User: The target is a KTSC domain-containing protein from Paenibacillus, possibly a single domain of it: MKSNVLFIASKQIQYVHYDESNLKLVVHYADGKQDAFSSISSSWFEQLMHSDNQYDDVMKLSEGLLNGSLKKRHEHV

The starting antibody Fv is: VH: EVQLVQSGAEVKKPGESLKISCKGSGYSFASYFVGWVRQMPGKGLEWMGIIDPSTGFIRYSPSFQGQVTISADKSITTAYLQWSSLKASDTAMYYCARLAKVRLGFSFDLWGQGTLVTVSS VL: DIVMTQTPLSSPVTLGQPASISCRSSQSLGGRRRPGALSWLQQRPGQPPRLLIYEASKRFSGVPDRFSGSGAGTDFTLKISRVEAEDVGVYYCMQTNITPLTFGGGTKVEIK

The predicted pose of the binder on its target:
Amino acid sequence: MKSNVLFIASKQIQYVHYDESNLKLVVHYADGKQDAFSSISSSWFEQLMHSDNQYDDVMKLSEGLLNGSLKKRHEHV
Amino acid sequence: EVQLVQSGAEVKKPGESLKISCKGSGYSFASYFVGWVRQMPGKGLEWMGIIDPSTGFIRYSPSFQGQVTISADKSITTAYLQWSSLKASDTAMYYCARLAKVRLGFSFDLWGQGTLVTVSS
Amino acid sequence: DIVMTQTPLSSPVTLGQPASISCRSSQSLGGRRRPGALSWLQQRPGQPPRLLIYEASKRFSGVPDRFSGSGAGTDFTLKISRVEAEDVGVYYCMQTNITPLTFGGGTKVEIK
């Protein structure tokens, strides 16, 4: 099983845990909360590792810009 | 005083169990990861694994997965490293160190004094 | 896994002279604007490691200004501008960008 922890240099996100076998990303926030995202490709995670703006890339998931975000309920109205 | 204090040196026989401790004091224990590092006699440093005491999340080095157990009890600000069955090749110095979650670029900024484990047949 | 390769293995230095230690990672630790999670540790004889440099170039609290770090991407350098007797020991680079966390093999600095 391949999984990795990537440390993010930001005040809001401490690290992300990527499980390649299950295509699952878990975002660990500074306040201790977590968000889980499914169907995250290994190519997306590789791009994140080399991104100049890792915080923004991860925040797009948290804002529901990619499929699988359940933490942002903007559309439930 | 900000410190990590490890349990004392151990002399064991092969097949025995062992649990060594690392107590943090003088800082917010849950604000840092705790990592364990092995140094075999005359050799370099090897990362064994890391624990987030605030969530219980653990990541092992592949070389140590299934070989040791890392745990923490944040109520007494203590992390642990344990073996169910020691081997002579486990003879080494074992360090704990904290890893800053936000500051200091995720560096190990504080180290314990080390616990020497000797396993002789 | 990111392999960290240090050179030299041993650096005998005349007291008061500079020392330079190289660390190369098998993968980039970050872009030009974000030096990777690369740190330098010092281990004096009989002592635990201690942090010298974090984020490739930032000096940790209490570390003398004769220690400096530089580099980005895959190539990093630790310099000691004027080696003192207390600088004897083994120096390690370490990456904490992604697990497994990995150390360089170490460089022994000694007075000749």

How does it sit on the target?

Model: All structures and binding effects here are predicted by computation, not measured in a laboratory. HC and LC mark the antibody's heavy and light chains, each numbered sequentially.

The third LC loop lies along a target strand. LC Thr99 hydrogen bonds with target Asn4 and Val5, LC Asn97 pairs backbones with target Phe7, and LC Ile98 rests against target Asn4, Leu6, Phe45 and Met49. HC Phe33, Leu99 and Phe106 gather around target Phe7, while HC Phe33 and Phe57 meet target Tyr15.

User: What does changing LC threonine 99 to arginine do?

Model: The variant ranks worse. Threonine fits against target Val5 and bonds to its backbone, in a spot that may be too tight for long, charged arginine. No reliable pose emerges, so the new contacts are unknown.

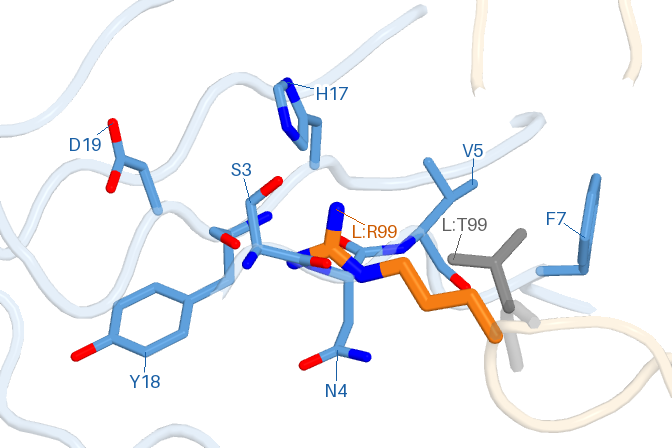
LC threonine 99 to arginine, overlaid on the earlier pose, with the old side chain gray, the new one orange and target residues including Asn4, Val5 and Phe7 blue. Here and below, any dashes link polar atoms that lie close in one sampled model; the text goes by what most predictions agree on, which may be fewer bonds.

User: And HC arginine 59 to serine with LC threonine 99 to tyrosine?

Model: This ranks worse than the start and cannot be placed with confidence. Serine is probably too short to keep the arginine's hydrogen bonds to target Ser3, and tyrosine may crowd the strand.

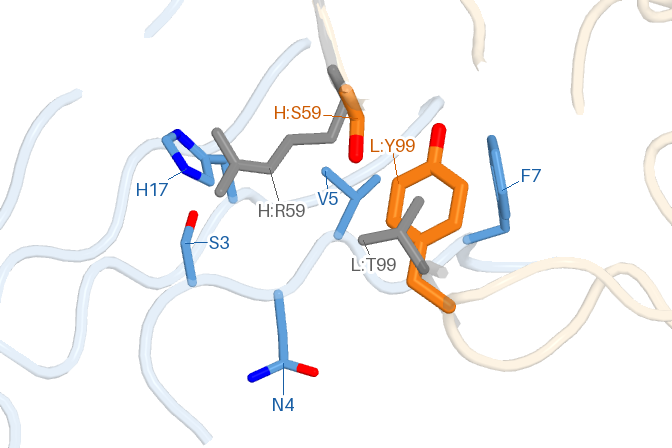
LC threonine 99 to tyrosine and HC arginine 59 to serine, near target Ser3, Asn4 and Val5.

User: What about HC lysine 101 to tyrosine with LC arginine 34 to tyrosine?

Model: The pair ranks worse. The lysine meets target Gln14 and the arginine meets target Asp52. Flexible, positive side chains may suit these polar sites better than rings, though the new geometry is uncertain.

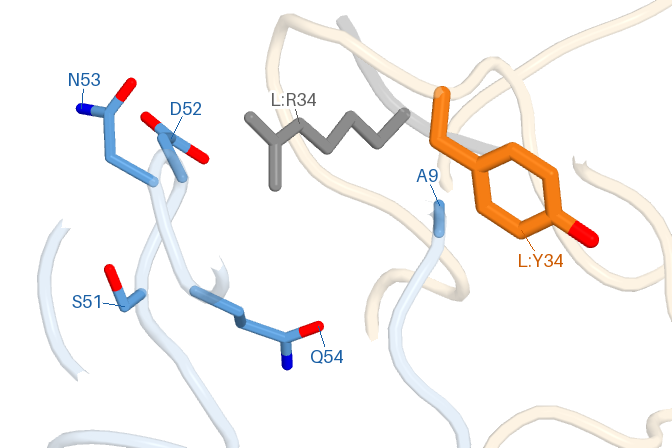
LC arginine 34 to tyrosine, near target Ser51, Asp52 and Gln54.

User: HC phenylalanine 57 to glutamate, plus HC valine 102 to tyrosine?

Model: It ranks worse, with no dependable pose. Glutamate puts a charge where a ring covered target Val5 and Tyr15, and tyrosine adds bulk beside target Lys11. Either could be responsible.

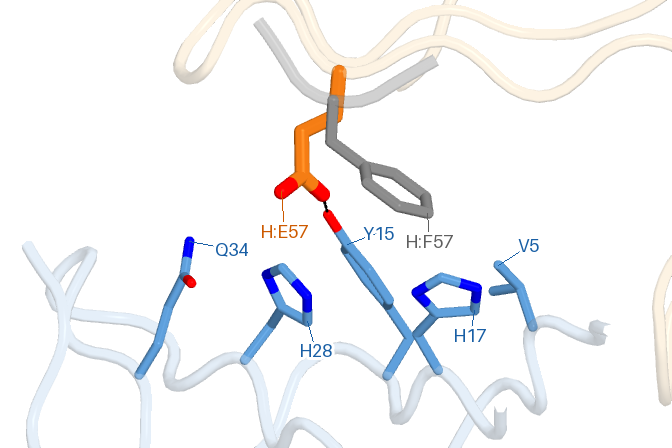
HC phenylalanine 57 to glutamate, near target Val5, Tyr15 and His17.

User: How do HC phenylalanine 106 to methionine and LC leucine 101 to valine fare?

Model: They rank about level with the start, which remains the running best. Methionine keeps contact with target Phe7 and Ala9 but loses Ile8, and valine gives up a faint touch on target Phe7. That trimming appears tolerable.

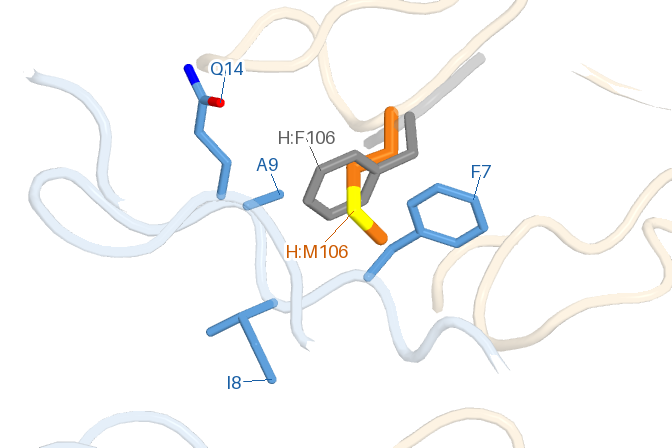
HC phenylalanine 106 to methionine, with target Phe7, Ile8, Ala9 and Gln14.

User: What of HC arginine 59 to histidine with LC threonine 99 to tyrosine?

Model: This variant ranks worse, and its placement is unresolved. Both original residues hydrogen bond to the target strand. Every larger residue tried at LC 99 accompanies a drop, suggesting limited room, although tyrosine is not tested alone.

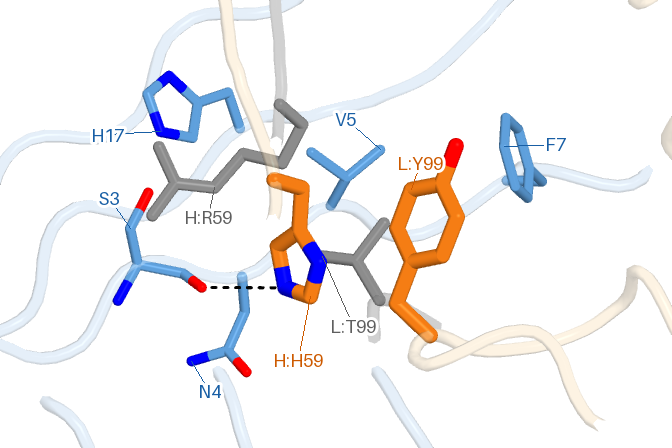
LC threonine 99 to tyrosine and HC arginine 59 to histidine, near target Ser3, Asn4 and Val5.

User: HC valine 102 to leucine, together with LC leucine 101 to tyrosine?

Model: Together they rank worse. The substitutions enlarge residues beside target Lys11 and Phe7, respectively. Crowding is plausible, but there is no trustworthy structure to confirm it.

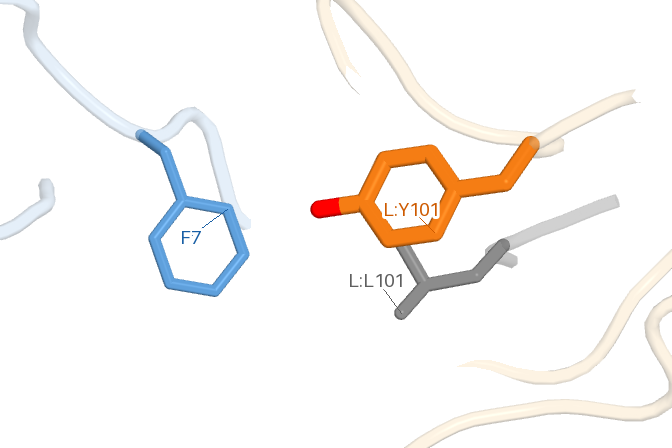
LC leucine 101 to tyrosine, beside target Phe7.

User: What happens with HC phenylalanine 106 to valine?

Model: It ranks better and becomes the running best. The ring lay against target Phe7, Ile8 and Ala9, whereas valine makes no lasting contact, and HC Leu99 also leaves target Phe7. Meanwhile, LC Arg34 gains a hydrogen bond to the backbone of target Ser51. The loops may settle differently, since the local losses do not explain the gain.

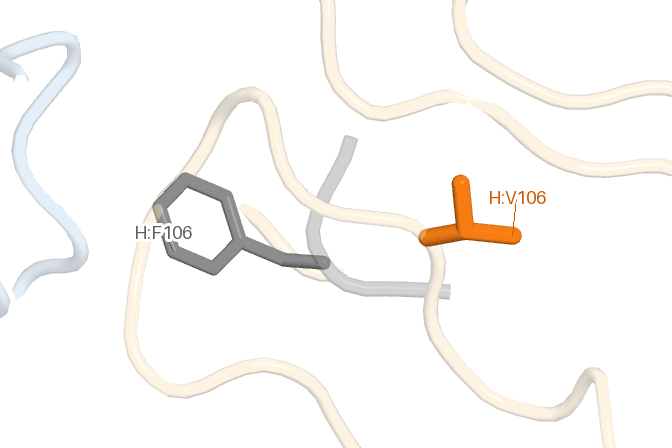
HC phenylalanine 106 to valine, with the old binder overlaid on the new pose.

User: Building on that, HC alanine 100 to tyrosine?

Model: The ranking is essentially unchanged, so alanine stays. Alanine grazes target Phe7, while tyrosine finds no steady partner. HC Lys101 gains contact with target Phe7 and LC Arg32 bonds to target Asp52, but HC Phe57 loses target Tyr15, perhaps cancelling the benefit.

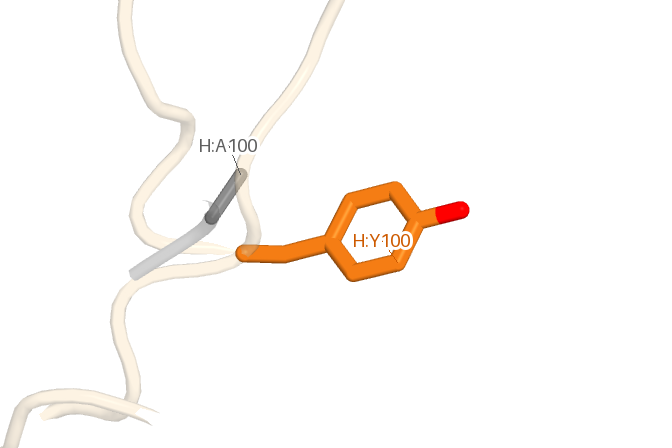
HC alanine 100 to tyrosine, in close-up.

User: And HC lysine 101 to leucine with HC arginine 103 to valine?

Model: That ranks worse. In the running best, HC Arg103 lies along target Phe7, Ile8 and Ala9 and pairs backbones with Ile8. Valine keeps none of this. Leucine retains target Gln14 but trades Tyr15 for Phe7, and HC Phe57 also loses target Tyr15. Added packing on target Phe7 from HC Leu99 and LC Leu101 apparently cannot compensate.

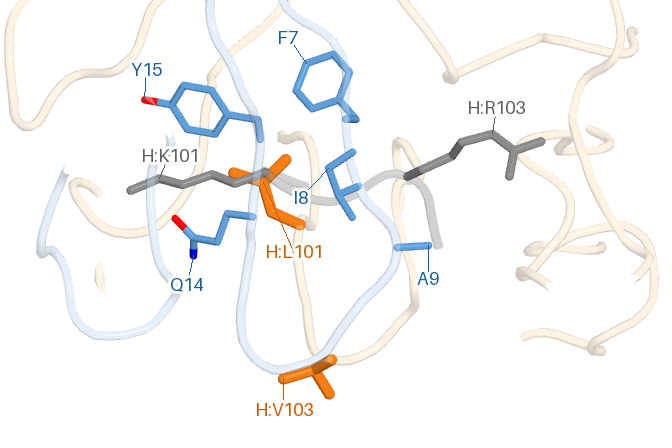
HC lysine 101 to leucine and HC arginine 103 to valine, with target Phe7, Ile8, Ala9, Gln14 and Tyr15.

User: HC arginine 59 to tryptophan and HC arginine 103 to tryptophan?

Model: The result is roughly a tie, and neither is kept. HC Trp59 stays against target Val5 without the hydrogen bond to Ser3, HC Trp103 disengages, and HC Phe57 loses target Tyr15. New contacts may offset this: LC Gln27 bonds to target His50, and LC Thr99 and Leu101 reach target Phe7.

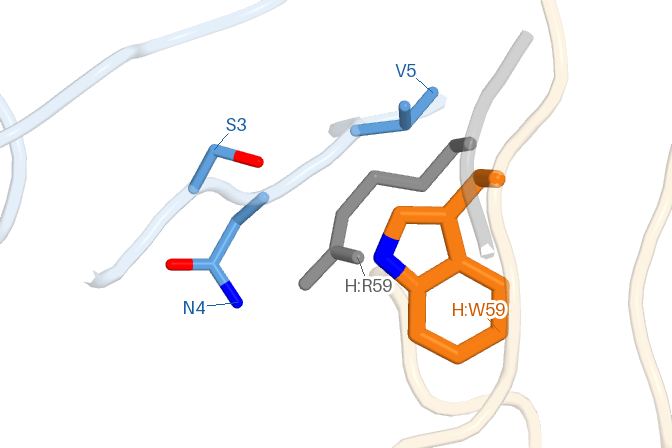
HC arginine 59 to tryptophan, with target Ser3, Asn4 and Val5.

User: What about LC proline 100 to threonine?

Model: This one ranks far worse and yields no credible pose. Proline only brushes target Asn4, so direct contact does not explain the drop. Its rigid ring probably shapes the loop that pairs with the target strand.

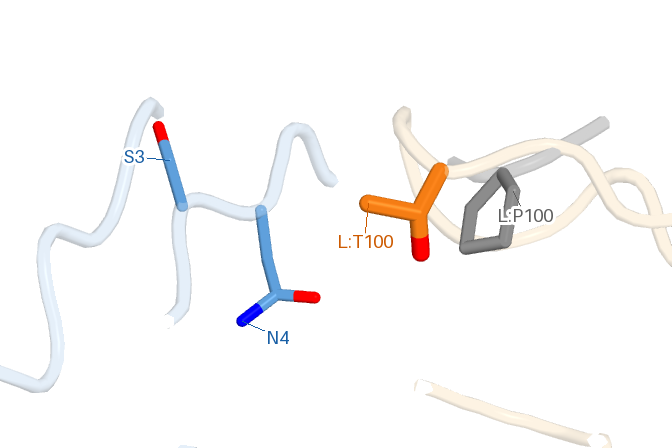
LC proline 100 to threonine, near target Ser3 and Asn4.

User: LC threonine 96 to isoleucine?

Model: Isoleucine ranks worse. Both residues merely skim target Phe7, so the contacts leave the difference unexplained.

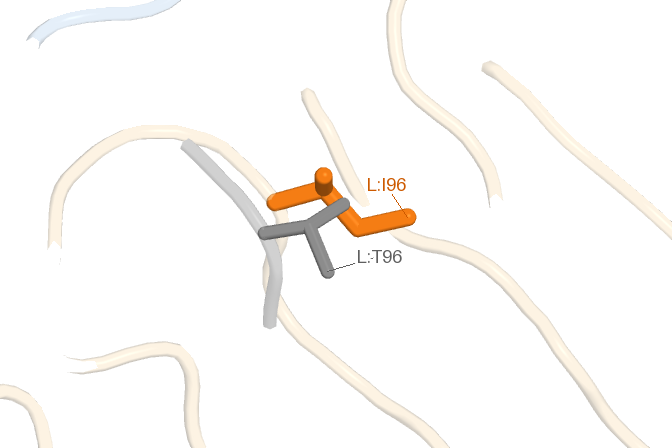
LC threonine 96 to isoleucine, in close-up.

User: How does HC lysine 101 to serine do?

Model: It ranks worse than the running best. Lysine lies against target Gln14 and Tyr15, while serine scarcely reaches Gln14. Although HC Leu99 regains target Phe7, lysine's length, and perhaps its charge, seems to matter more.

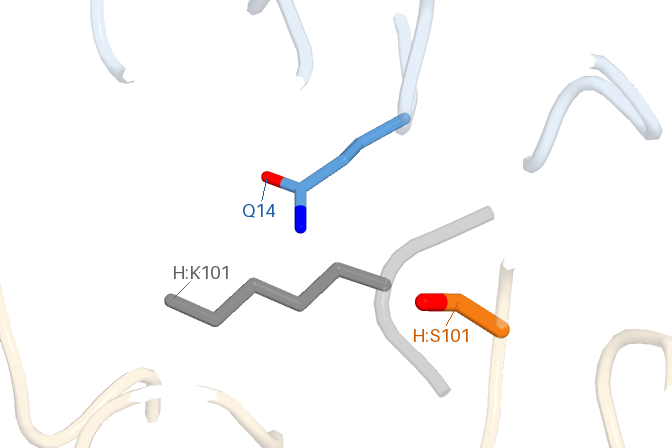
HC lysine 101 to serine beside target Gln14, with the old binder overlaid on the new pose.

User: HC isoleucine 50 to glutamate with HC phenylalanine 57 to leucine?

Model: The combination ranks worse. Leucine keeps target Tyr15 and His17 but loses Val5, against which LC Thr99 also stops packing. Glutamate, like isoleucine, sits at the fringe of target Phe7. A charge near that ring may be costly, but this variant does not separate the effects.

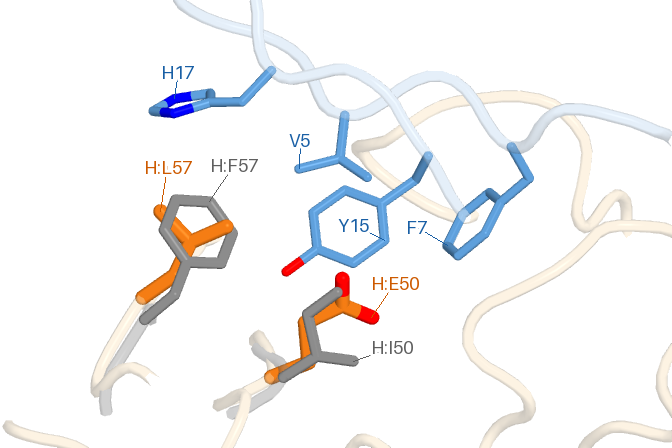
HC phenylalanine 57 to leucine and HC isoleucine 50 to glutamate, with target Val5, Phe7, Tyr15 and His17.

User: And HC arginine 103 to leucine with LC arginine 34 to asparagine?

Model: They rank worse, leaving the pose in doubt. LC Arg34 bonds to the backbone of target Met49 and Ser51, which asparagine may be too short to reach. Leucine may also disturb the HC contacts along target Phe7 to Ala9.

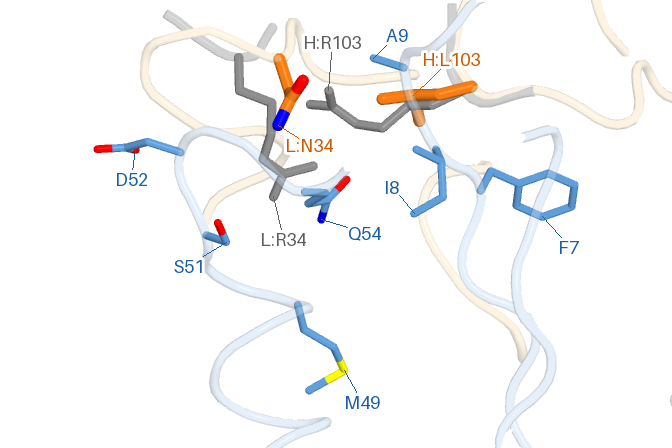
HC arginine 103 to leucine and LC arginine 34 to asparagine, with target residues including Phe7, Ile8, Met49 and Ser51.

User: What about HC phenylalanine 33 to tryptophan with LC asparagine 97 to leucine?

Model: This variant ranks better, and both substitutions join the running best. Tryptophan keeps target Phe7 and Tyr15. Leucine preserves the backbone bond to target Phe7 while adding contact with Leu6 and Met49, and LC Arg34 picks up target His50. Fuller coverage of nonpolar surface is a likely reason, though neither substitution can take sole credit.

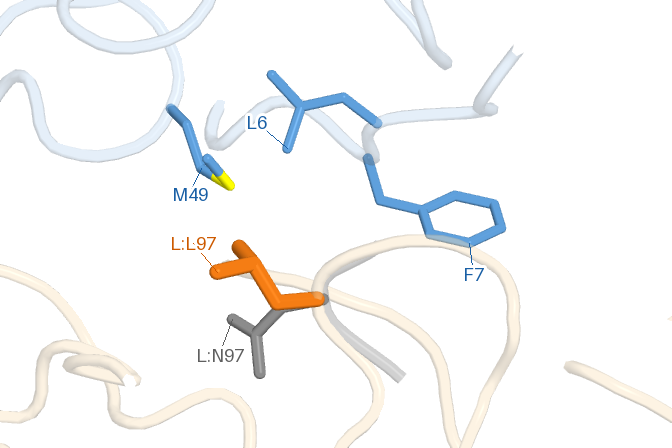
LC asparagine 97 to leucine, with target Leu6, Phe7 and Met49.

User: HC phenylalanine 57 to leucine with HC valine 106 to phenylalanine?

Model: The pair ranks better and is carried forward. Leucine holds target Tyr15 and His17 and releases Val5, which HC Trp33 now covers. HC Val106 touches target Phe7 in the preceding design, and the restored phenylalanine reaches both Phe7 and Gln14. HC Asp52 gains a hydrogen bond to target Tyr15, and HC Leu99 returns to target Phe7. Packing is lost between HC Lys101 and target Gln14, HC Leu104 and target Ala9, and LC Arg34 and target His50.

Both incoming residues appear in lower-ranked designs earlier, so their value probably depends on their neighbours.

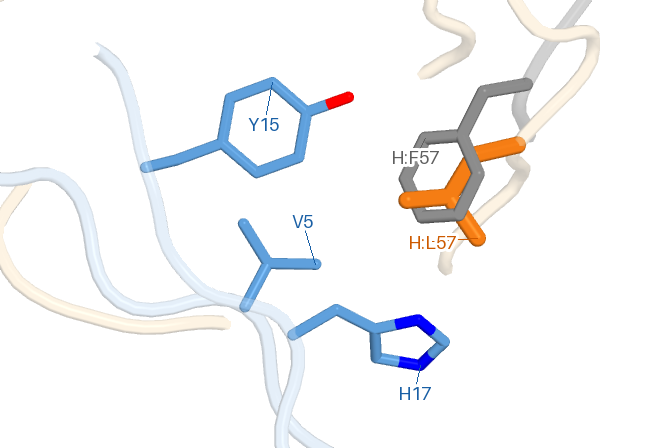
HC phenylalanine 57 to leucine, with target Val5, Tyr15 and His17.

User: Which design is best overall?

Model: That latest variant, which ranks far better than the start and has a confidently predicted interface: VH: EVQLVQSGAEVKKPGESLKISCKGSGYSFASYWVGWVRQMPGKGLEWMGIIDPSTGLIRYSPSFQGQVTISADKSITTAYLQWSSLKASDTAMYYCARLAKVRLGFSFDLWGQGTLVTVSS VL: DIVMTQTPLSSPVTLGQPASISCRSSQSLGGRRRPGALSWLQQRPGQPPRLLIYEASKRFSGVPDRFSGSGAGTDFTLKISRVEAEDVGVYYCMQTLITPLTFGGGTKVEIK

It differs from the start by HC Trp33, HC Leu57 and LC Leu97.

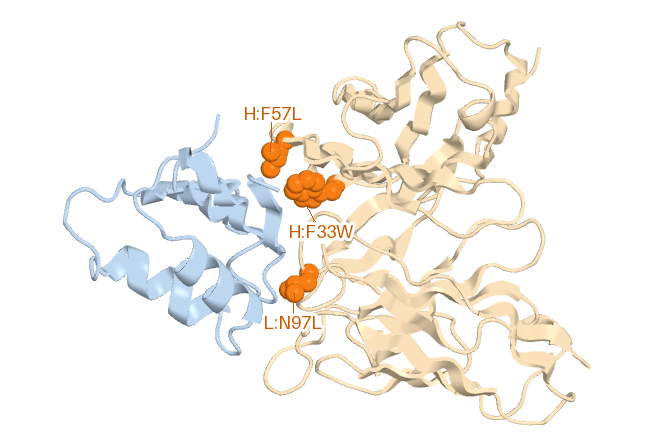
The whole final complex, with the target pale blue, the binder pale orange and side chains that differ from the start as orange spheres.

User: What does this target want from a binder?

Model: The predictions favor an LC loop that pairs backbones with target Val5 and Phe7. That means compact threonine at LC 99, proline at LC 100, and nonpolar LC Leu97 and Ile98 over the patch formed by target Leu6, Phe45 and Met49.

Around target Phe7 and Tyr15, they favor aromatic HC Trp33 and Phe106 in combination with aliphatic HC Leu57 and Leu99, plus a hydrogen bond from HC Asp52. Long hydrogen-bond donors suit the polar edges. HC Arg59 reaches target Ser3, LC Arg34 reaches the backbone of target Met49 and Ser51, and HC Lys101 bonds to target Gln14 and the backbone of Ile8, Ser10 and Ile13.

Single substitutions argue against replacing LC Pro100, putting arginine at LC 99 or isoleucine at LC 96, and shortening HC Lys101. Paired variants suggest, less firmly, avoiding glutamate at HC 50 or 57 and tyrosine at LC 99.